# Fitting a nanobody to a HAD-IB family hydrolase

The surface our nanobody covers has two characters: a stretch of helices rich in hydrophobic side chains, and neighbouring loops crowded with charges. It belongs to a HAD-IB family hydrolase from Desulfobulbales.

Target sequence: MNLALFDFDGTISNRDSFVLFSRYLNPQKFMLATIALSPRIGGYLCGWYANYRLKEDFLGRLYGGRTRAEVDQKASAFCKDVLPTIVRGPALARIRAHQEEGDTVVVVSATPRLVLEPWCRTMGLDIIATELEVDEQLRLTGKIHGLNCWGEEKVVRISARFDLKSYDQISAYGDSKGDLPMLRLAGSGRSHFKPFRQQ

Starting nanobody: EVQLVESGGGLVQPGGSLRLSCAASDYIYDGDYMGWYRQAPGKGREFVAAIFFFGGTIYADSVKGRFTISRDNSKNTVYLQMNSLRAEDTAVYYCAAHRSFSDPDDYWGQGTQVTVSS

Folding the sequences together gives this model.
Amino acid sequence: MNLALFDFDGTISNRDSFVLFSRYLNPQKFMLATIALSPRIGGYLCGWYANYRLKEDFLGRLYGGRTRAEVDQKASAFCKDVLPTIVRGPALARIRAHQEEGDTVVVVSATPRLVLEPWCRTMGLDIIATELEVDEQLRLTGKIHGLNCWGEEKVVRISARFDLKSYDQISAYGDSKGDLPMLRLAGSGRSHFKPFRQQ
Amino acid sequence: EVQLVESGGGLVQPGGSLRLSCAASDYIYDGDYMGWYRQAPGKGREFVAAIFFFGGTIYADSVKGRFTISRDNSKNTVYLQMNSLRAEDTAVYYCAAHRSFSDPDDYWGQGTQVTVSS
Repeated sequence: MNLALFDFDGTISNRDSFVLFSRYLNPQKFMLATIALSPRIGGYLCGWYANYRLKEDFLGRLYGGRTRAEVDQKASAFCKDVLPTIVRGPALARIRAHQEEGDTVVVVSATPRLVLEPWCRTMGLDIIATELEVDEQLRLTGKIHGLNCWGEEKVVRISARFDLKSYDQISAYGDSKGDLPMLRLAGSGRSHFKPFRQQ
Repeated sequence: EVQLVESGGGLVQPGGSLRLSCAASDYIYDGDYMGWYRQAPGKGREFVAAIFFFGGTIYADSVKGRFTISRDNSKNTVYLQMNSLRAEDTAVYYCAAHRSFSDPDDYWGQGTQVTVSS
């Protein structure tokens, strides 16, 4: 039995699913948040402002105060209507090939779980992803719960959930610097960097 | 997937103008933003300008008022109109497409040389 690890954005998809979902959730609020955050975006582009701070600024403005039920409903619709249009055909074929071999297939993404989970459920995939904080009234706070699922955190999360020694082989698929630690988990010849790009 | 190809660089006299173009192979979703960076010999890459899908723009202070970034969504192309060029604008200019707040990785073009000399 083998383990197959897939980043989502840029690997399975050809677009950023979190940005697309955030716009899908409320296009007007997305535009207004971008305008309001323009000075901080400028700071990030000039190297003065950290990306994760900008991510939380957007989360607060776009998600803060929304009920989990409302967002889940929108995520289900997004995964039905929008997400399939950005999934790469070759990536889908590789996922299905792993499943036909009896492999455990896991999406490991910095995109929040709530965005991708309906698609992963439909596809029969496990998911490890960034978690968003929810308060006692079941509302999103606009903050990340714990750490962003990126870089070494991917390995920490994978290792905590799966006994890696129990698998005969590990395959990994990624496309960015945030995937390099996960890619290093793969066996010889099973680490795939930018594998599904069009030629 | 997004591939970026720059063009329009060259040699120009001080005070002259150039227009850089960056064609993206597949860039039809809003939420991404595109921009230009430049790198002079022996220096780090510095931000020049960015444009959002909805048309908002950001400029580095050093180019504000002289450079204009614009976008033609029908051609998936971003332009940098550079006017009143100075010797210090000499650099390799790179087009970049930034995924927004969720993924720090970017797509970069190969770069185009701009040389401003008398």

Every structure and binding outcome here comes from computation, not from measurement. Residues are numbered sequentially along each chain, without an antibody numbering scheme, and the binder's three recognition loops are called CDR1, CDR2 and CDR3. Each candidate is built on, and compared with, the current lead, initially the starting nanobody.

## 1. Phe54→Met and Tyr107→Lys

In the binder, Phe54 of CDR2 rests on target Thr34 and Ile35, while Tyr107 of CDR3 grazes target Arg197. Would dropping this pair of changes mean missing a better binder?

No, predicted binding declines. The candidate has no reliable modelled position on the target, and we cannot divide the blame between the changes.

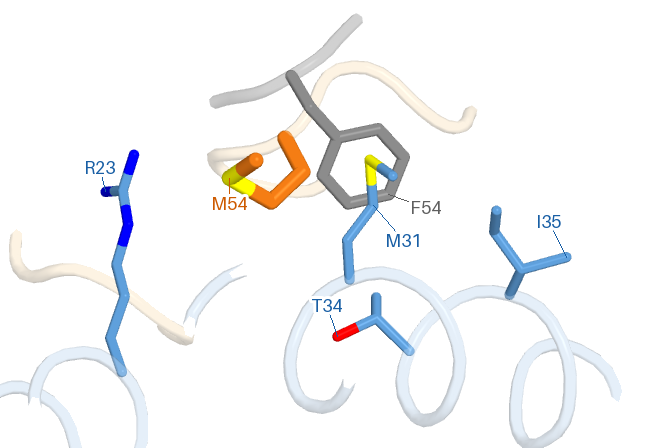
Phe54→Met near target Met31, Thr34 and Ile35, with the old side chain gray, the new one orange and target residues blue. Throughout, dashed lines are the polar contacts of just the one model drawn; a bond that most other predictions lack is treated as absent in the text.

## 2. Phe52→Tyr

Phe52 in CDR2 lies against target Thr34 and Ile41. Does binding survive an added hydroxyl intact?

No, it is predicted to weaken, and no convincing placement emerges. Perhaps the hydroxyl must shed water without finding a hydrogen-bond partner.

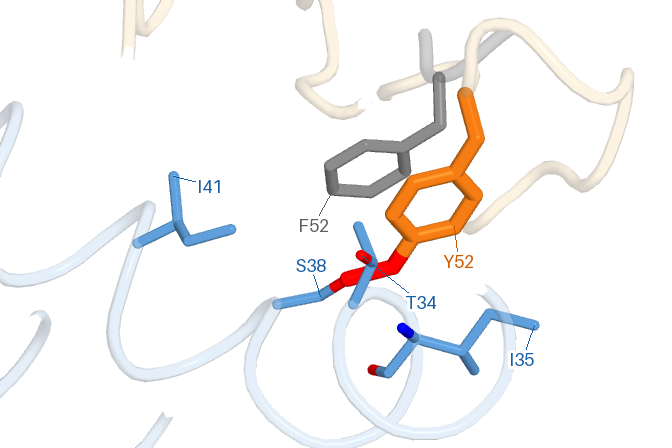
Phe52→Tyr beside target Thr34, Ser38 and Ile41.

## 3. Ile58→Ala and Ser102→Arg

Ile58 in CDR2 contacts target Ile41 and Gly42. Ser102 in CDR3 hydrogen-bonds to target Asp16 and touches target Phe18. Do these changes strengthen the binder's hold?

No, computed binding gets weaker, and the complex is too uncertain to read. Lost hydrophobic contact or a poorly accommodated arginine could each be responsible.

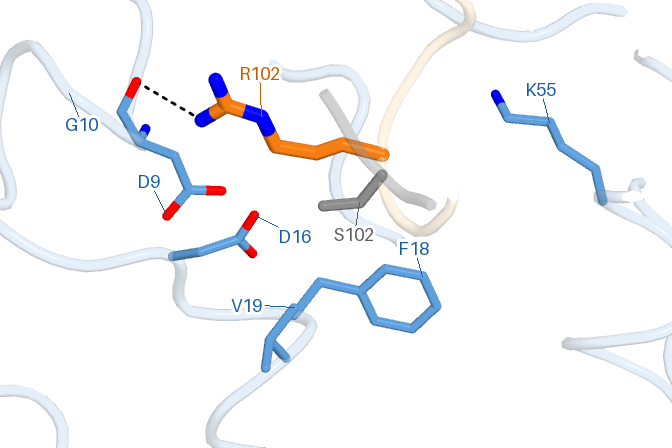
Ser102→Arg among target Asp9, Asp16, Phe18 and Lys55.

## 4. Phe101→Gln

Phe101 in CDR3 nestles among target Phe18, Val19, Lys55 and Phe58. If we skip glutamine here, do we miss a better binder?

No, predicted binding falls sharply, leaving no trustworthy arrangement. A polar amide is probably a poor substitute for a ring in such hydrophobic surroundings.

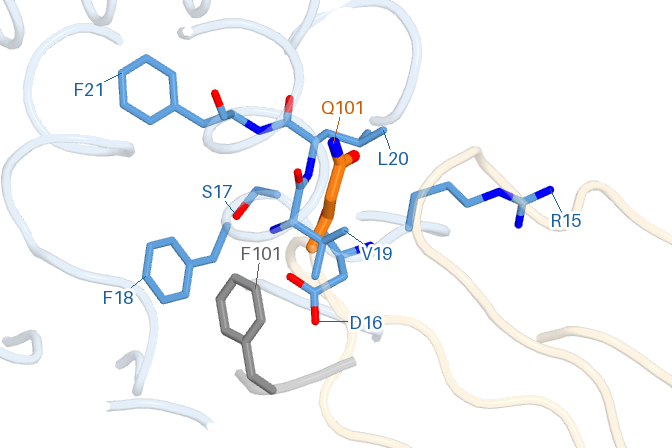
Phe101→Gln, laid onto the earlier design's pose, near target Asp16, Phe18 and Val19.

## 5. Gly56→Leu

Gly56 in CDR2 makes no consistent contact with the target. Does binding come through a change to leucine intact?

Yes, and it is predicted to improve. Leu56 reaches target Thr34 and Ile35, probably burying helix surface that glycine leaves uncovered. We carry Gly56→Leu forward in the current lead.

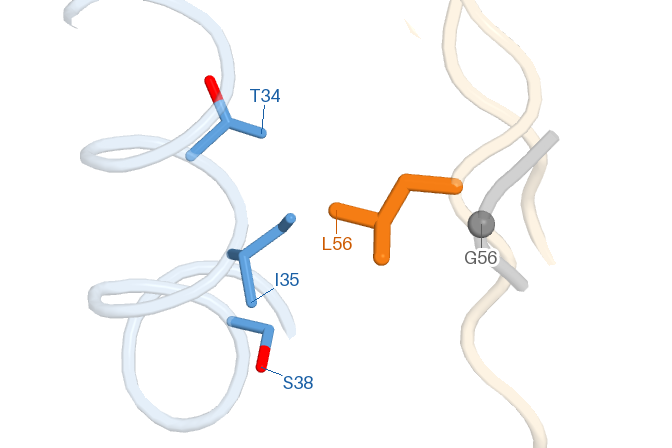
Gly56→Leu beside target Thr34, Ile35 and Ser38.

## 6. Phe54→Tyr and Tyr107→Asn

The binder's Phe54 now meets target Phe30, Met31 and Thr34, and its Tyr107 hydrogen-bonds to target Arg197. Does this pair tighten the grip?

No, predicted binding stays roughly level, and neither change is kept. Tyr54 retains only target Met31, while Asn107 skims target Lys194 and Arg197. Gains elsewhere, including a hydrogen bond from binder Ser100 to target Asp16, may compensate.

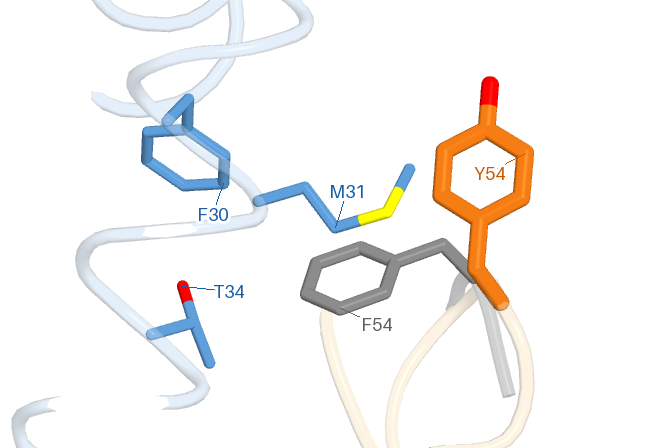
Phe54→Tyr with target Phe30, Met31 and Thr34.

## 7. Asp106→Ile

Asp106 in CDR3 only brushes target Tyr44. Would leaving out isoleucine cost us a better binder?

No, computed binding declines. Ile106 does settle against target Tyr44 and Leu45, but the binder shifts, losing Phe47's contact with target Cys46 and Ser102's backbone hydrogen bond to target Asp16. Those losses may outweigh the local gain.

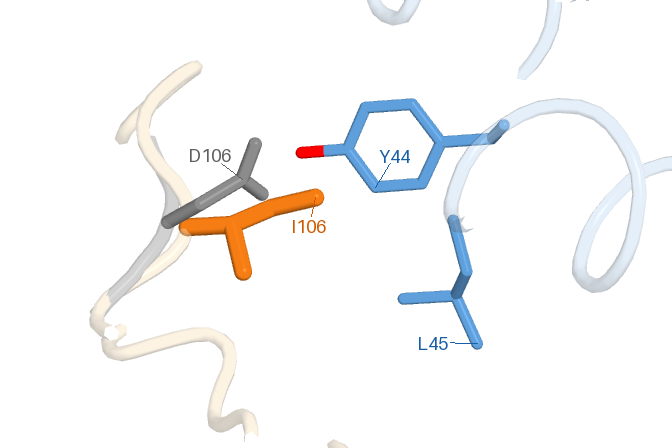
Asp106→Ile near target Tyr44 and Leu45, with the old binder laid onto the new pose.

## 8. Phe54→Leu

We return to the binder's ring against target Phe30, Met31 and Thr34. Does binding survive its replacement by leucine?

Yes, it is predicted to remain intact. Leu54 touches the same residues, suggesting that hydrophobic bulk matters here more than aromaticity. With no clear gain, the current lead keeps Phe54.

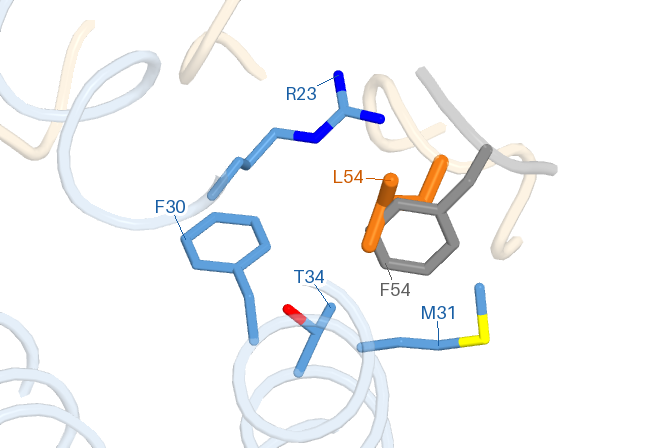
Phe54→Leu beside target Phe30, Met31 and Thr34.

## 9. His98→Gln

His98 in CDR3 leans on target Leu45. Does glutamine strengthen the hold?

No, modelled binding stays about where it was, and His98 remains. The binder shifts, leaving Gln98 lightly touching target Tyr44, Asn51 and Lys55. Binder Tyr37 and Ile58 take over target Leu45, perhaps offsetting CDR2's lost contacts with target Met31 and Thr34.

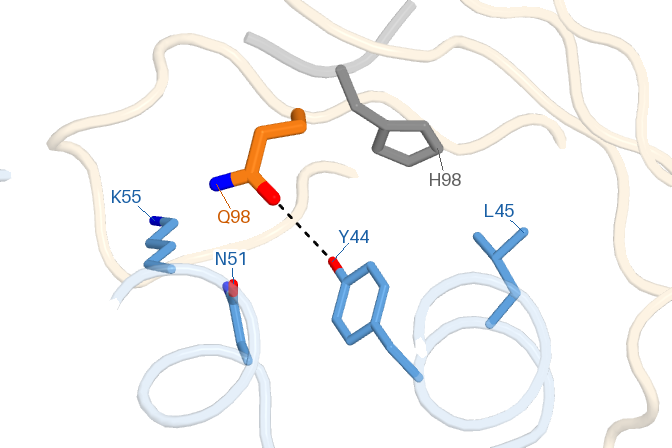
His98→Gln among target Tyr44, Leu45, Asn51 and Lys55.

## 10. Gly31→Trp

Gly31 in CDR1 just reaches target Val19. Suppose we pass over tryptophan: do we miss an improvement?

No, predicted binding declines. For all its size, Trp31 still only grazes target Val19, while binder Phe54 trades target Thr34 for target Arg23. The bulk seems to disturb a neighbour without burying much itself.

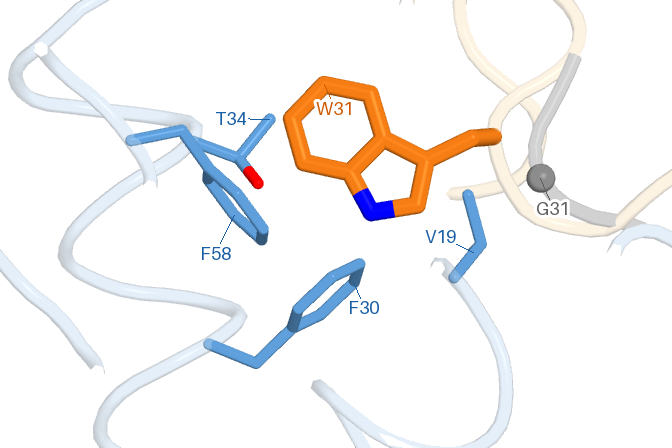
Gly31→Trp near target Val19, Phe30, Thr34 and Phe58.

## 11. Ser102→Phe

The binder's Ser102 now hydrogen-bonds to target Asp9 and Asp16 and lies against target Phe18 and Thr111. Does binding survive phenylalanine intact?

Yes, and computed binding improves, so Ser102→Phe joins the current lead. The ring sits among target Phe18, Val19, Lys55 and Phe58, taking the first two from binder Phe101, and its backbone hydrogen-bonds to target Asn51. Burial in this cluster probably repays the lost serine bonds.

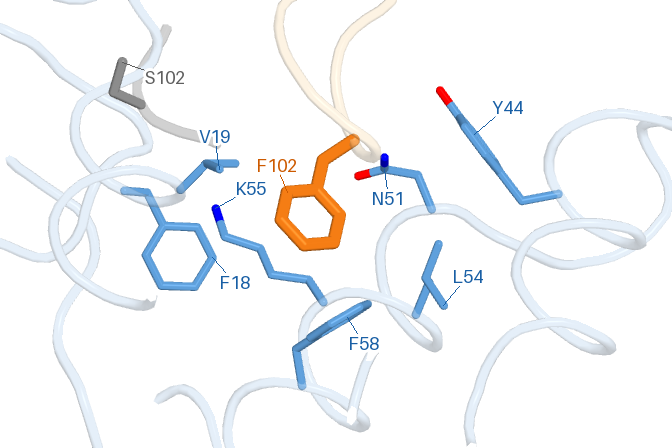
Ser102→Phe among target Phe18, Val19, Asn51, Lys55 and Phe58, with the old binder laid onto the new pose.

## 12. His98→Gln

With Phe102 in place, the binder's His98 has no regular partner on the target. Does glutamine strengthen binding in this setting?

No, predicted binding gets weaker. Gln98 scarcely reaches target Tyr44, and binder Tyr29 and Asp32 both lose target Arg15. A change that was neutral before now carries a cost, possibly because CDR3 sits differently.

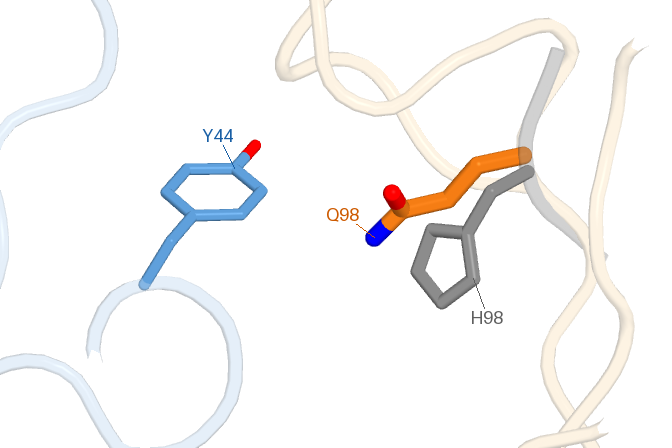
His98→Gln beside target Tyr44.

## 13. Tyr33→Asp

Tyr33 in CDR1 covers target Leu45. Would discarding aspartate here mean overlooking a better binder?

No, computed binding drops steeply. Asp33 makes only glancing contact with target Ile41, the binder moves, and its Glu1 loses a salt bridge to target Arg88. A short, charged side chain probably suits this hydrophobic patch badly.

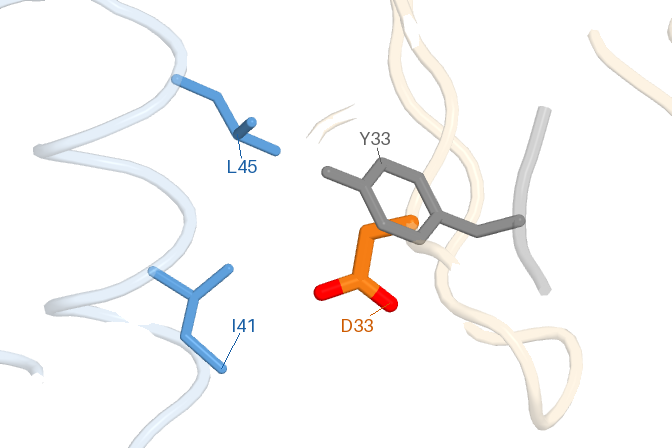
Tyr33→Asp near target Ile41 and Leu45.

## 14. Asp30→Ser

Asp30 in CDR1 forms a salt bridge with target Arg23. Can binding withstand a change to serine?

Yes, predicted binding is about the same, though the change is not kept. The bridge disappears and Ser30 merely brushes target Arg15. Water competes well for charges, which may explain why this pairing seems worth little.

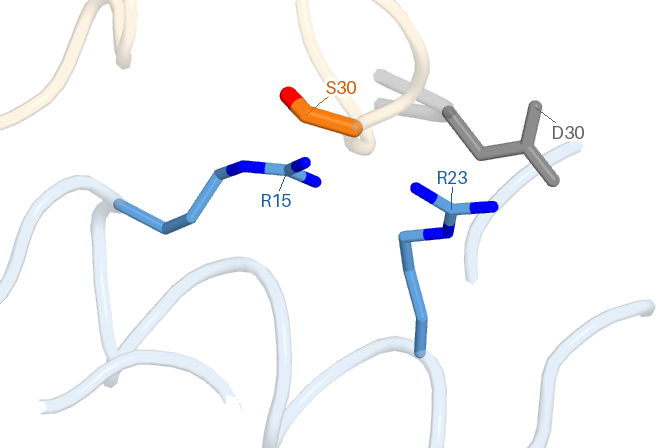
Asp30→Ser with target Arg15 and Arg23.

## 15. Ile28→Leu and Asp105→Glu

Ile28 in CDR1 has no lasting target contact. Asp105 in CDR3 forms a salt bridge with target Arg197 but lies near the like charge of target Asp175. Do these changes firm up the hold?

No, modelled binding weakens. Leu28 still finds no partner, and Glu105 loses the bridge, only skimming target Asp175 and Ser176. That loss is a plausible cause, but neither change is tested alone.

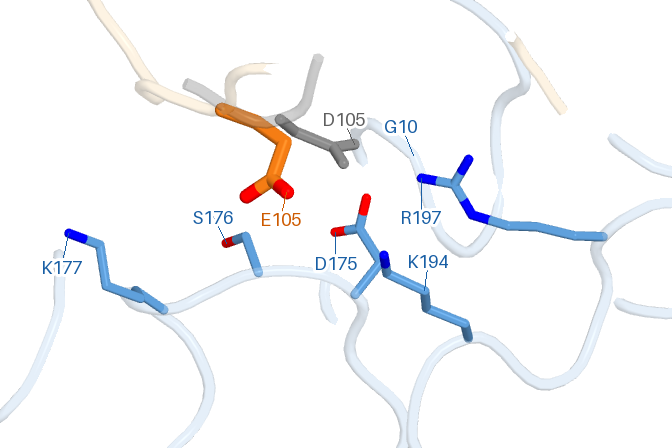
Asp105→Glu near target Asp175, Ser176 and Arg197.

## 16. Tyr29→Phe

Tyr29 in CDR1 rests against target Arg15. Would we miss a better binder by setting phenylalanine aside?

No, it is expected to bind about the same, so Tyr29 stays. Phe29 holds no stable contact, suggesting that the original one is minor or is offset elsewhere.

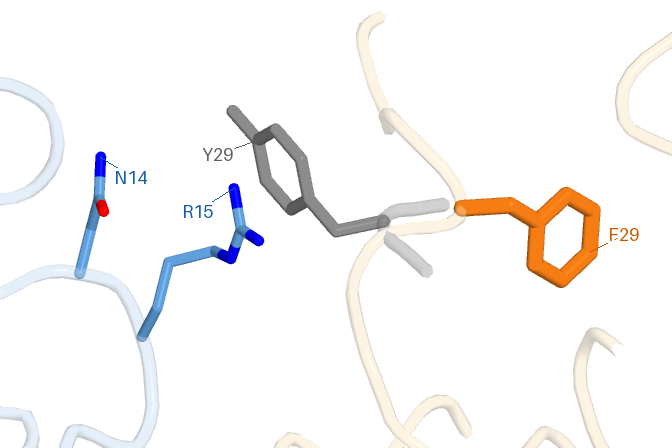
Tyr29→Phe beside target Asn14 and Arg15.

## 17. Ile58→Ala

The binder's Ile58 now sits against target Ser38 and Ile41. Does binding survive alanine when that change comes alone?

No, it is predicted to weaken. Ala58 hardly reaches target Gly42 and Leu45, and the binder loses salt bridges to target Arg15 and Arg88. A methyl group is probably too small to cover this part of the helix.

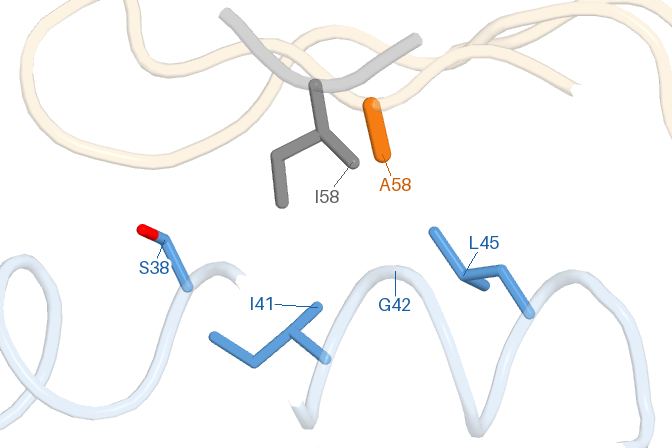
Ile58→Ala near target Ser38, Ile41, Gly42 and Leu45.

## 18. Ser100→Lys and Tyr107→Asp

In CDR3, Ser100 hydrogen-bonds to target Asp16, and Tyr107 lightly touches target Arg197. Do these new charges strengthen the binder's hold?

Yes, predicted binding strengthens, and both enter the current lead. The binder shifts, with Lys100 forming salt bridges to target Asp7 and Asp175 and hydrogen bonds to target Ser176 and the backbone of target Asp9. Asp107 pairs with target Lys194 and Arg197. Matching charges probably helps, though we cannot credit either change separately.

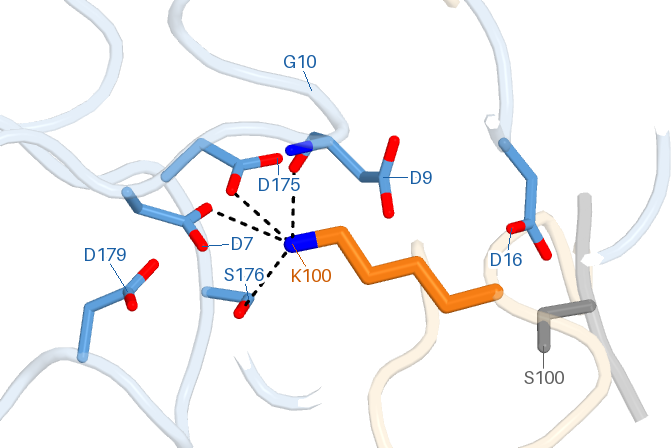
Ser100→Lys among target Asp7, Asp9, Asp175 and Ser176.

## What does this target want from a binder?

The best design combines Gly56→Leu, Ser100→Lys, Ser102→Phe and Tyr107→Asp. It is predicted to bind far better than the starting nanobody, with a confidently modelled interface.

Final sequence: EVQLVESGGGLVQPGGSLRLSCAASDYIYDGDYMGWYRQAPGKGREFVAAIFFFGLTIYADSVKGRFTISRDNSKNTVYLQMNSLRAEDTAVYYCAAHRKFFDPDDDWGQGTQVTVSS

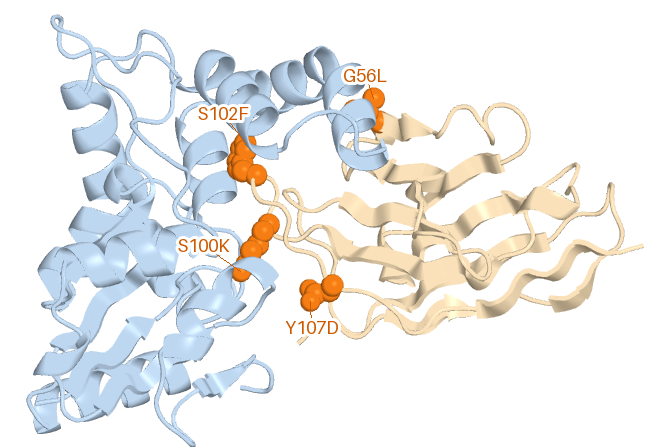
The whole final complex, with the target pale blue, the binder pale orange and side chains that differ from the start as orange spheres.

Along the target helix from Phe30 to Cys46, the predictions favor substantial hydrophobic side chains: binder Tyr33, Phe52, Leu56 and Ile58, with phenylalanine or leucine at position 54. Around target Phe18, Val19 and Phe58, they favor the binder's paired rings, Phe101 and Phe102.

Over the charged loops they favor opposite charges, tested only together: binder Lys100 by target Asp7 and Asp175, and binder Asp107 by target Lys194 and Arg197. Binder positions 29 and 30 appear more forgiving.

The predictions argue against making the binder's anchors more polar, above all with aspartate at 33 or glutamine at 101, and even with tyrosine at 52. They also disfavor shrinking position 58, and placing tryptophan at 31 or isoleucine at 106, where added hydrophobic bulk appears to come at the expense of existing contacts.